Researcher: The target is a PRC-barrel domain-containing protein from Acetobacteraceae, possibly just one domain of it: MTLPVLAQQPPDPAAFVGREAFASDGARIGLIRRVVTNRDGVPMGLLIEMEDGAVLVPFQQVSNRQGRVILPLTRDEAEALPRLPARN

The starting binder is a nanobody, numbered sequentially along its chain: QVQLQESGGGLVQAGGSLRLSCAASGSSLSDFAVGWYRQAPGKLRELVAAISSGGRTNYADSVKGRFTISRDNAKNTVYLQMNSLKAEDTAVYYCNAQRLDGTILLEYWGQGTQVTVSS

Folding the sequences together gives this model.
């Protein structure tokens, strides 16, 4: 069964896990640790490890450009995000 | 189920101050990271300030030195003290609370409070 191009699946956010995330201004943000979901298992965002904890970025506007995962926010915007536990 | 209610918004002259409150009911905020976001007409919603469950604070560069986020877990409330307000601070301000339960996000939003800074 071939899928029509117009019915493309949403990007699989699991494909981002283990990759480095970059800000929209080109700054390196950190390692993408895992996908975070809601109670129904719907992907909500990417948990990205930073120096002093992790931040959650909604994945819907994350792009892959030239082999880099690009976040829809600048470094300063990422620095301001709430910190959540990075592991476990 | 957590419910968040913002208060303290209003009209203020440039250079003035306001204190926003985000009061929670239905569960304690003590394990949540809490953030204030704002959205001005024609702009995307942006993070302004955040405080972790452990009390670490973070700020957008545009508000550093002017805004202070704090939490009072006994009152189940998070505050945003906004000083030296500028016209650019005009927006609807939203409170957001997040915590992780394993890989599951528990996330709640308030309905927003308008802040208008006049010159």
């Amino acid at each position: 069964m071939t899928l029509p191009v117009l019915a493309q699946q949403p990007p699989d956010p699991a494909a981002f896990v283990g990759r480095e995330a970059f800000a929209s201004d080109g700054a390196r943000i950190g390692l993408i640790r895992r996908v975070v979901t809601n109670r129904d298992g719907v992907p909500m965002g990417l948990l990205i490890e930073m120096e002093d904890g992790a931040v959650l970025v909604p994945f819907q506007q994350v792009s892959n450009r030239q082999g880099r995962v690009i976040l829809p926010l600048t470094r300063d915007e990422a620095e301001a995000l709430p910190r959540l536990p990075a592991r476990n | 189920q957590v419910q968040l209610q913002e208060s303290g918004g209003g009209l203020v002259q440039a250079g003035g101050s306001l204190r926003l409150s985000c009061a929670a009911s239905g569960s304690s905020l003590s394990d949540f990271a809490v953030g204030w976001y704002r959205q001005a007409p024609g702009k995307l919603r942006e993070l302004v300030a955040a405080i972790s469950s452990g009390g670490r604070t973070n700020y957008a560069d545009s508000v550093k030195g002017r805004f202070t986020i704090s939490r009072d877990n006994a009152k189940n409330t998070v505050y945003l003290q906004m000083n030296s307000l500028k016209a650019e601070d005009t927006a609807v301000y939203y409170c957001n609370a997040q915590r992780l339960d394993g890989t599951i996000l528990l996330e709640y939003w308030g309905q927003g409070t308008q802040v208008t800074v006049s010159s």

Modeller: Every structure and outcome here is computed, with binding judged from predicted interfaces rather than measured.

Researcher: The first round changes the binder's Phe32 to Tyr in CDR1 and Gln98 to Met in CDR3. What happens?

Modeller: The pair gives a predicted gain and becomes the parent sequence. Gln98 only grazes the target's Leu56, Pro82 and Leu84, whereas Met98 settles against Leu84. Neither ring at position 32 keeps a steady contact. The binder's Arg56 also gains contact with target Arg83, while its Asp61 stops resting against target Asp76. Methionine plausibly suits the nonpolar surroundings better than an amide, but the swaps come together, so neither can take the credit.

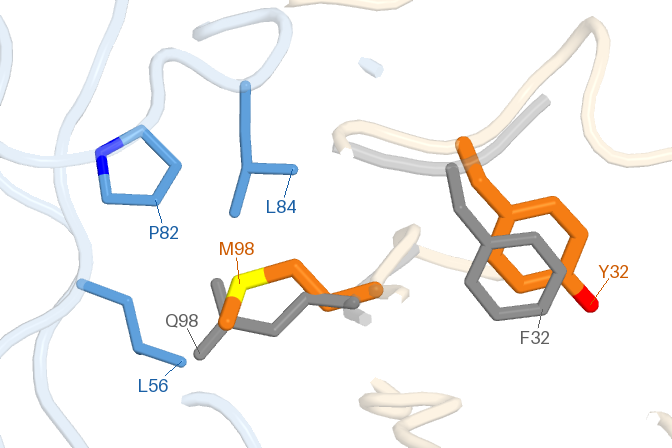
Gln98 to Met, made with Phe32 to Tyr, near target Leu56, Pro82 and Leu84, with old side chains gray, new ones orange and target residues blue. Dashes in these pictures mark polar contacts in a single prediction; the discussion ignores those that don't recur across predictions.

Researcher: What about Leu105 to Asn, in CDR3?

Modeller: It is predicted to bind worse. Leu105 lies against the target's Val36 and Leu56, and its backbone hydrogen-bonds to that of Thr37. Asparagine keeps the bond and Leu56 but loses Val36. The binder's Ile104 also leaves target Arg39, while its Gly102 gains a backbone hydrogen bond to Arg34. A polar amide probably covers this greasy patch less well.

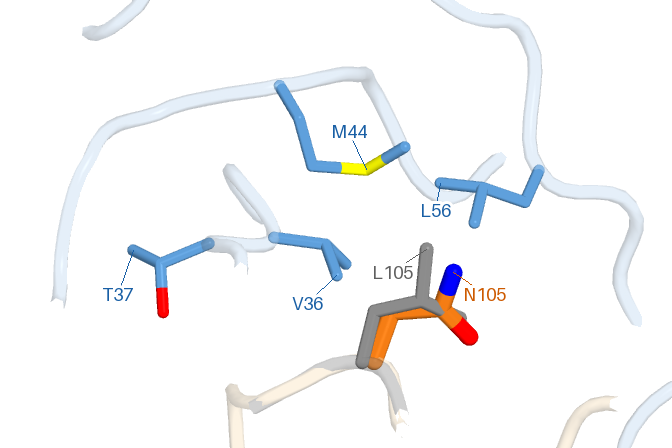
Leu105 to Asn, with target Val36, Thr37, Met44 and Leu56.

Researcher: And Asn58 to Lys, in CDR2?

Modeller: Predicted binding is about the same, so Asn58 stays. Both residues touch the target's Ala80. Lysine adds a salt bridge to Asp52, but also brings its positive charge up against Arg83, from which the binder's Arg56 withdraws. The attraction and the costs may cancel.

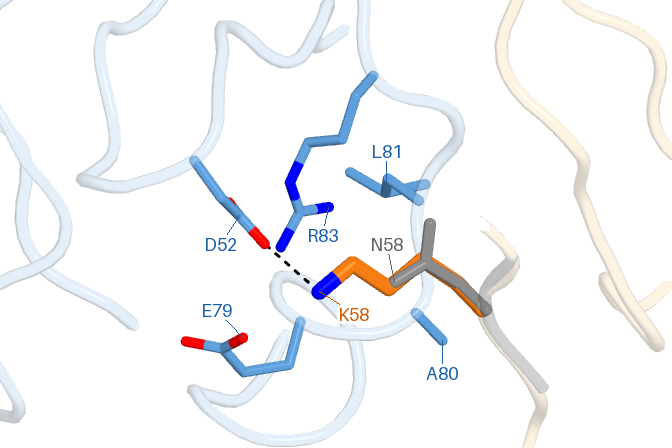
Asn58 to Lys, with target Asp52, Glu79, Ala80, Leu81 and Arg83.

Researcher: How does Leu100 to Glu fare, in CDR3?

Modeller: That is a large predicted loss. Leu100 nestles among the target's Val36, Leu47 and Leu84, and with glutamate the nanobody has no reliable placement. There are no new contacts to read, but a likely cause is the cost of stripping water from a charge to put it among hydrocarbon side chains.

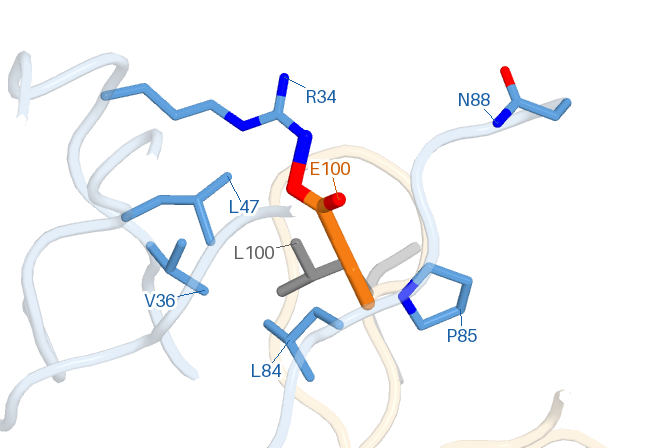
Leu100 to Glu, with target Arg34, Val36, Leu47, Leu84, Pro85 and Asn88.

Researcher: What does Thr103 to Lys do in the same loop?

Modeller: It leaves predicted binding essentially unchanged and is not kept. Threonine and lysine make the same backbone hydrogen bond with the target's Thr37. That bond uses no side-chain atoms, which may be why a long, charged replacement is tolerated.

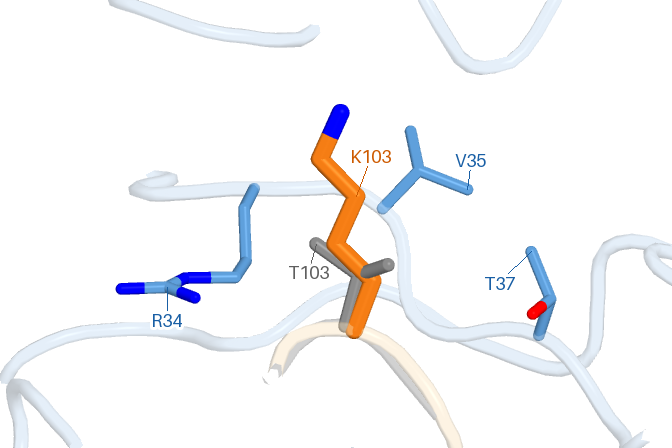
Thr103 to Lys, with target Arg34, Val35 and Thr37.

Researcher: Suppose the swap is Leu100 to Ile?

Modeller: The prediction is level with the parent sequence, which keeps its leucine. Isoleucine meets the same target residues, Val36, Leu47 and Leu84, and adds a backbone hydrogen bond to Asn88, while the binder's Leu106 loses contact with Arg39. The patch seems to accept either shape of branched hydrocarbon.

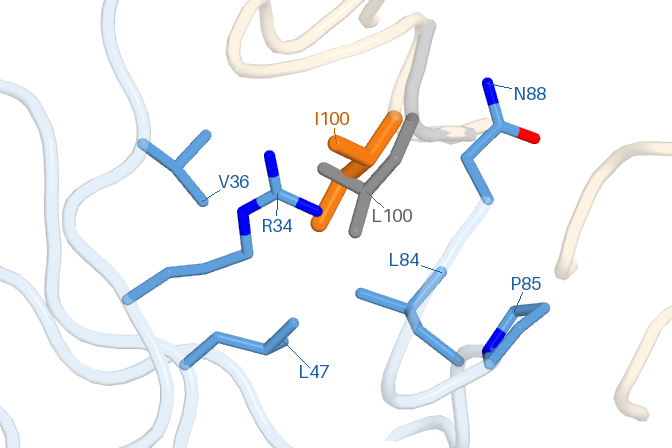
Leu100 to Ile, with target Arg34, Val36, Leu47, Leu84, Pro85 and Asn88.

Researcher: What comes of Tyr108 to Trp, toward the end of CDR3?

Modeller: There is no real predicted change, and tyrosine stays. Either ring only brushes the target's Arg39, so the larger one apparently finds no extra surface to cover.

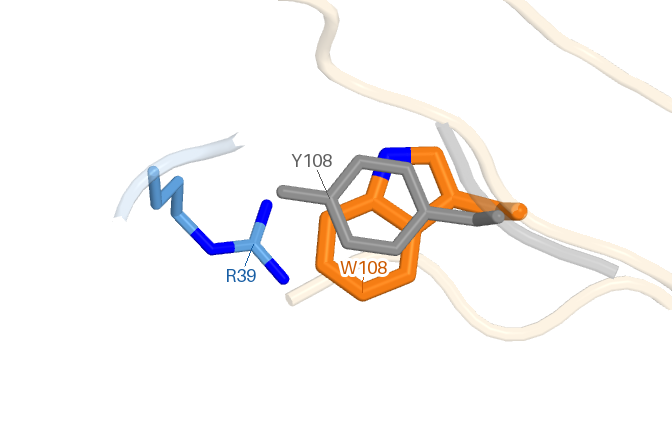
Tyr108 to Trp, with target Arg39.

Researcher: And Thr103 to Asn?

Modeller: This design is predicted to bind better and becomes the parent sequence. Asn103 makes the same backbone hydrogen bond with the target's Thr37 as threonine does, so the contacts in this round do not explain the gain.

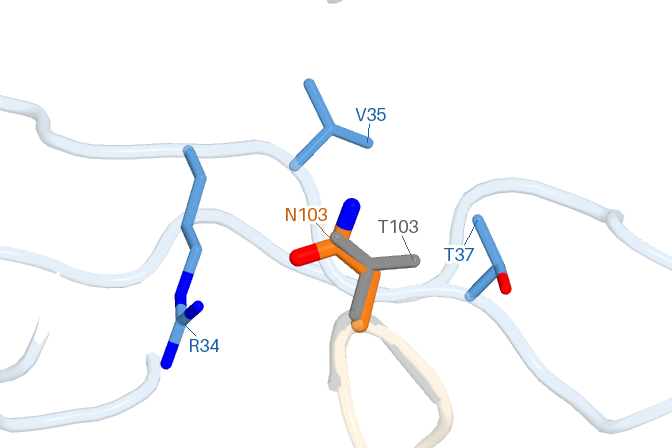
Thr103 to Asn, with target Arg34, Val35 and Thr37.

Researcher: How about Asn58 to Gly, in CDR2?

Modeller: A predicted gain results, and Gly58 is carried forward. Asparagine rests on the target's Ala80, which glycine hardly reaches, but the binder's Arg56 now hydrogen-bonds to the backbone of target Glu79. Removing the side chain may give that arginine room or freedom to settle, which neither asparagine nor lysine would offer.

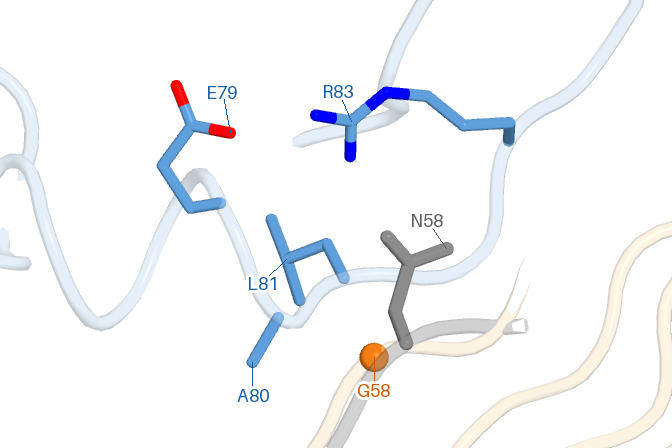
Asn58 to Gly, with target Glu79, Ala80, Leu81 and Arg83.

Researcher: What happens with Leu105 to Pro?

Modeller: It is predicted to bind far worse and is dropped. The leucine covers the target's Val36 and Leu56 and pairs its backbone with Thr37, whereas the proline variant has no dependable bound structure. Proline lacks a backbone NH and restricts the chain's shape, so it could disrupt both pairing and packing. That would fit the milder loss with asparagine, which preserves the pairing.

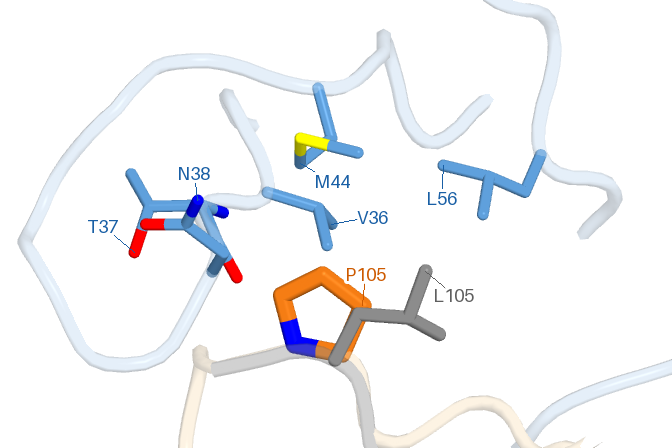
Leu105 to Pro, laid onto the earlier design's pose, with target Val36, Thr37, Asn38, Met44 and Leu56.

Researcher: This round combines Ala33 to Phe in CDR1 with Asn103 to Ser in CDR3. How does it do?

Modeller: The predicted loss is large. In the parent sequence, Ala33 skims the target's Pro82, Arg83 and Leu84, and Asn103 now hydrogen-bonds to Arg34 as well as to the Thr37 backbone. The variant cannot be placed with confidence. Phenylalanine may crowd the target's loop, and serine may be too short to reach Arg34, but the effects cannot be separated.

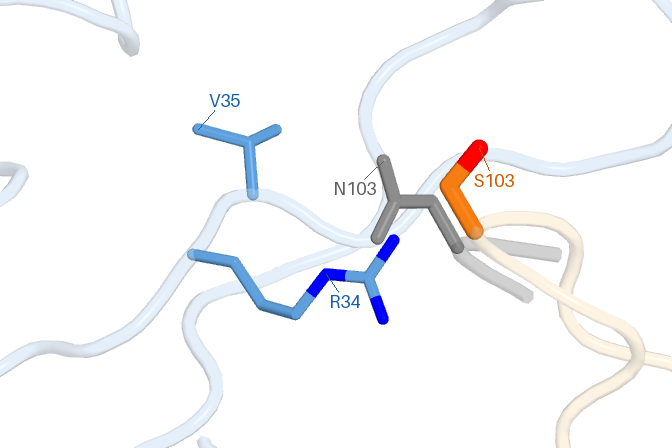
Asn103 to Ser, with target Arg34 and Val35.

Researcher: What about Arg56 to Glu together with Tyr59 to Phe, both in CDR2?

Modeller: That pair is predicted to bind much worse. The binder's Arg56 forms a salt bridge with target Glu79, hydrogen-bonds to its backbone and lies along Arg83, despite their shared charge. Glutamate gives these up and sits near the target's negative Asp52. Either ring at position 59 makes only glancing contact with Ala80. The charge reversal is the likelier cause, though it is not tested alone.

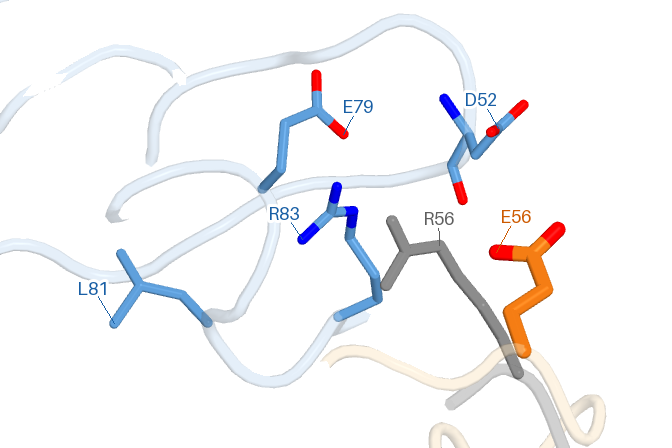
Arg56 to Glu, with target Asp52, Glu79, Leu81 and Arg83.

Researcher: And the binder's Ser52 to Leu, also in CDR2?

Modeller: It brings a large predicted loss. Serine just grazes the target's Arg83, and with leucine no trustworthy complex emerges. A light contact need not mean spare room: leucine may be too bulky here, or may disturb the shape of CDR2.

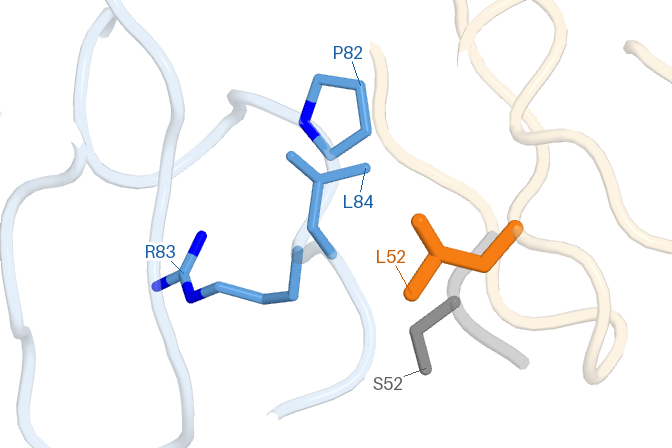
Ser52 to Leu, with target Pro82, Arg83 and Leu84.

Researcher: What is the effect of Leu100 to Pro?

Modeller: The variant is predicted to bind worse. Proline keeps the target's Leu84 and picks up Pro85, but gives up Val36 and Leu47. The binder's Met98 shifts from Leu84 to Pro82, and its Asn103 loses the bond to Arg34. Being nonpolar may make proline less damaging than glutamate, yet it seems to lack the reach of leucine or isoleucine.

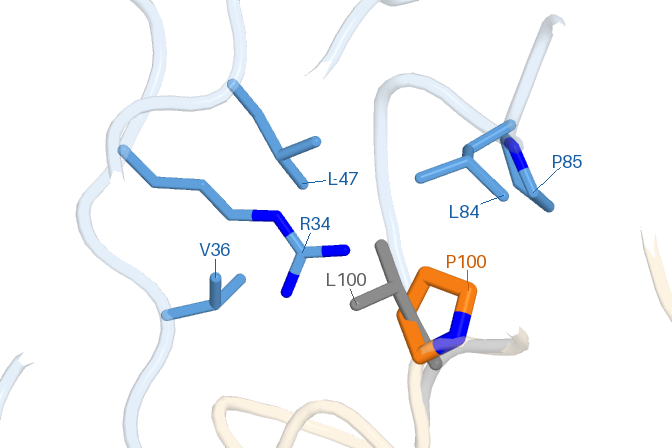
Leu100 to Pro, with target Arg34, Val36, Leu47, Leu84 and Pro85.

Researcher: How do Tyr59 to Leu in CDR2 and Ile104 to Gly in CDR3 fare together?

Modeller: They produce a large predicted loss. Position 59 remains at the fringe of the target's Ala80. Ile104 leans on Arg39, while glycine loses that contact and only skims Thr37, although the binder's Asn103 gains a backbone hydrogen bond to Thr37. Glycine may both remove useful surface and loosen the loop, but the swap at 59 could contribute too.

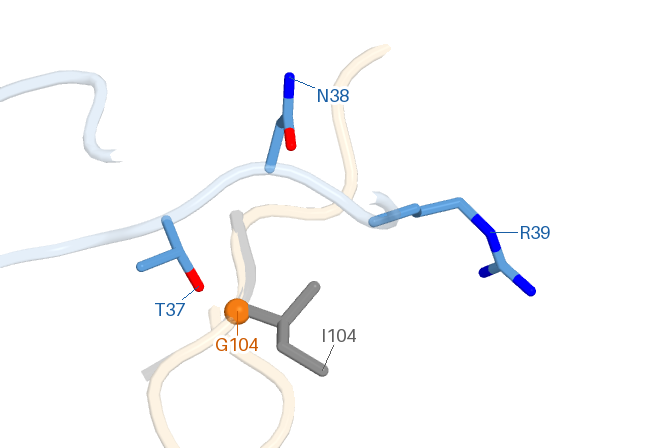
Ile104 to Gly, with target Thr37, Asn38 and Arg39.

Researcher: And Ala50 to Leu, in CDR2?

Modeller: Binding is predicted to be far worse. Alanine's methyl group sits against the target's Pro82, and the leucine variant finds no convincing way to dock. The fit is probably already close, so extra bulk would hold the surfaces apart.

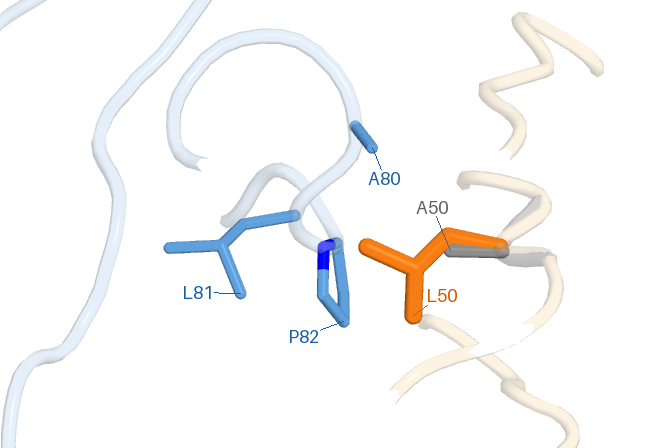
Ala50 to Leu, laid onto the earlier design's pose, with target Ala80, Leu81 and Pro82.

Researcher: Which design comes out best overall?

Modeller: The one carrying Phe32 to Tyr, Gln98 to Met, Thr103 to Asn and Asn58 to Gly. It is predicted to bind far better than the start, with a confidently modelled interface.

Its sequence is: QVQLQESGGGLVQAGGSLRLSCAASGSSLSDYAVGWYRQAPGKLRELVAAISSGGRTGYADSVKGRFTISRDNAKNTVYLQMNSLKAEDTAVYYCNAMRLDGNILLEYWGQGTQVTVSS

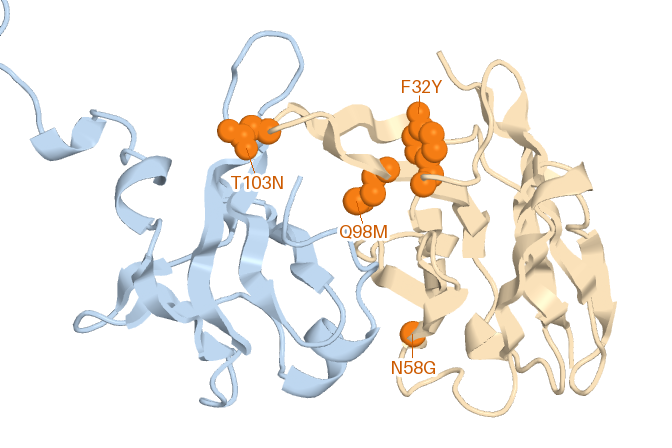
The final complex, with the target pale blue, the binder pale orange and side chains that differ from the start as orange spheres.

Researcher: So what does this target want from a binder?

Modeller: The predictions favor a CDR3 that covers the target's nonpolar patch: leucine or isoleucine at binder position 100 against Val36, Leu47 and Leu84, and leucine at 105 against Val36 and Leu56. Met98 joins them on Leu84, though its own contribution is not isolated. The backbones of binder residues 103 and 105 pair with target Thr37, and asparagine, the favored residue at 103, also reaches Arg34. The binder's Ile104 and Tyr108 meet target Arg39.

Along the target's stretch from Glu79 to Arg83, the predictions favor a close fit. The binder's framework Leu47 lies on Ala80, Leu81 and Pro82, small residues suit binder positions 50, 52 and 58, and its Arg56 offers a positive charge to Glu79.

They disfavor glutamate or proline at 100, asparagine or proline at 105, and leucine's bulk at 50 or 52. Phenylalanine at 33, glutamate at 56 and glycine at 104 also look risky, though each appears only alongside another swap.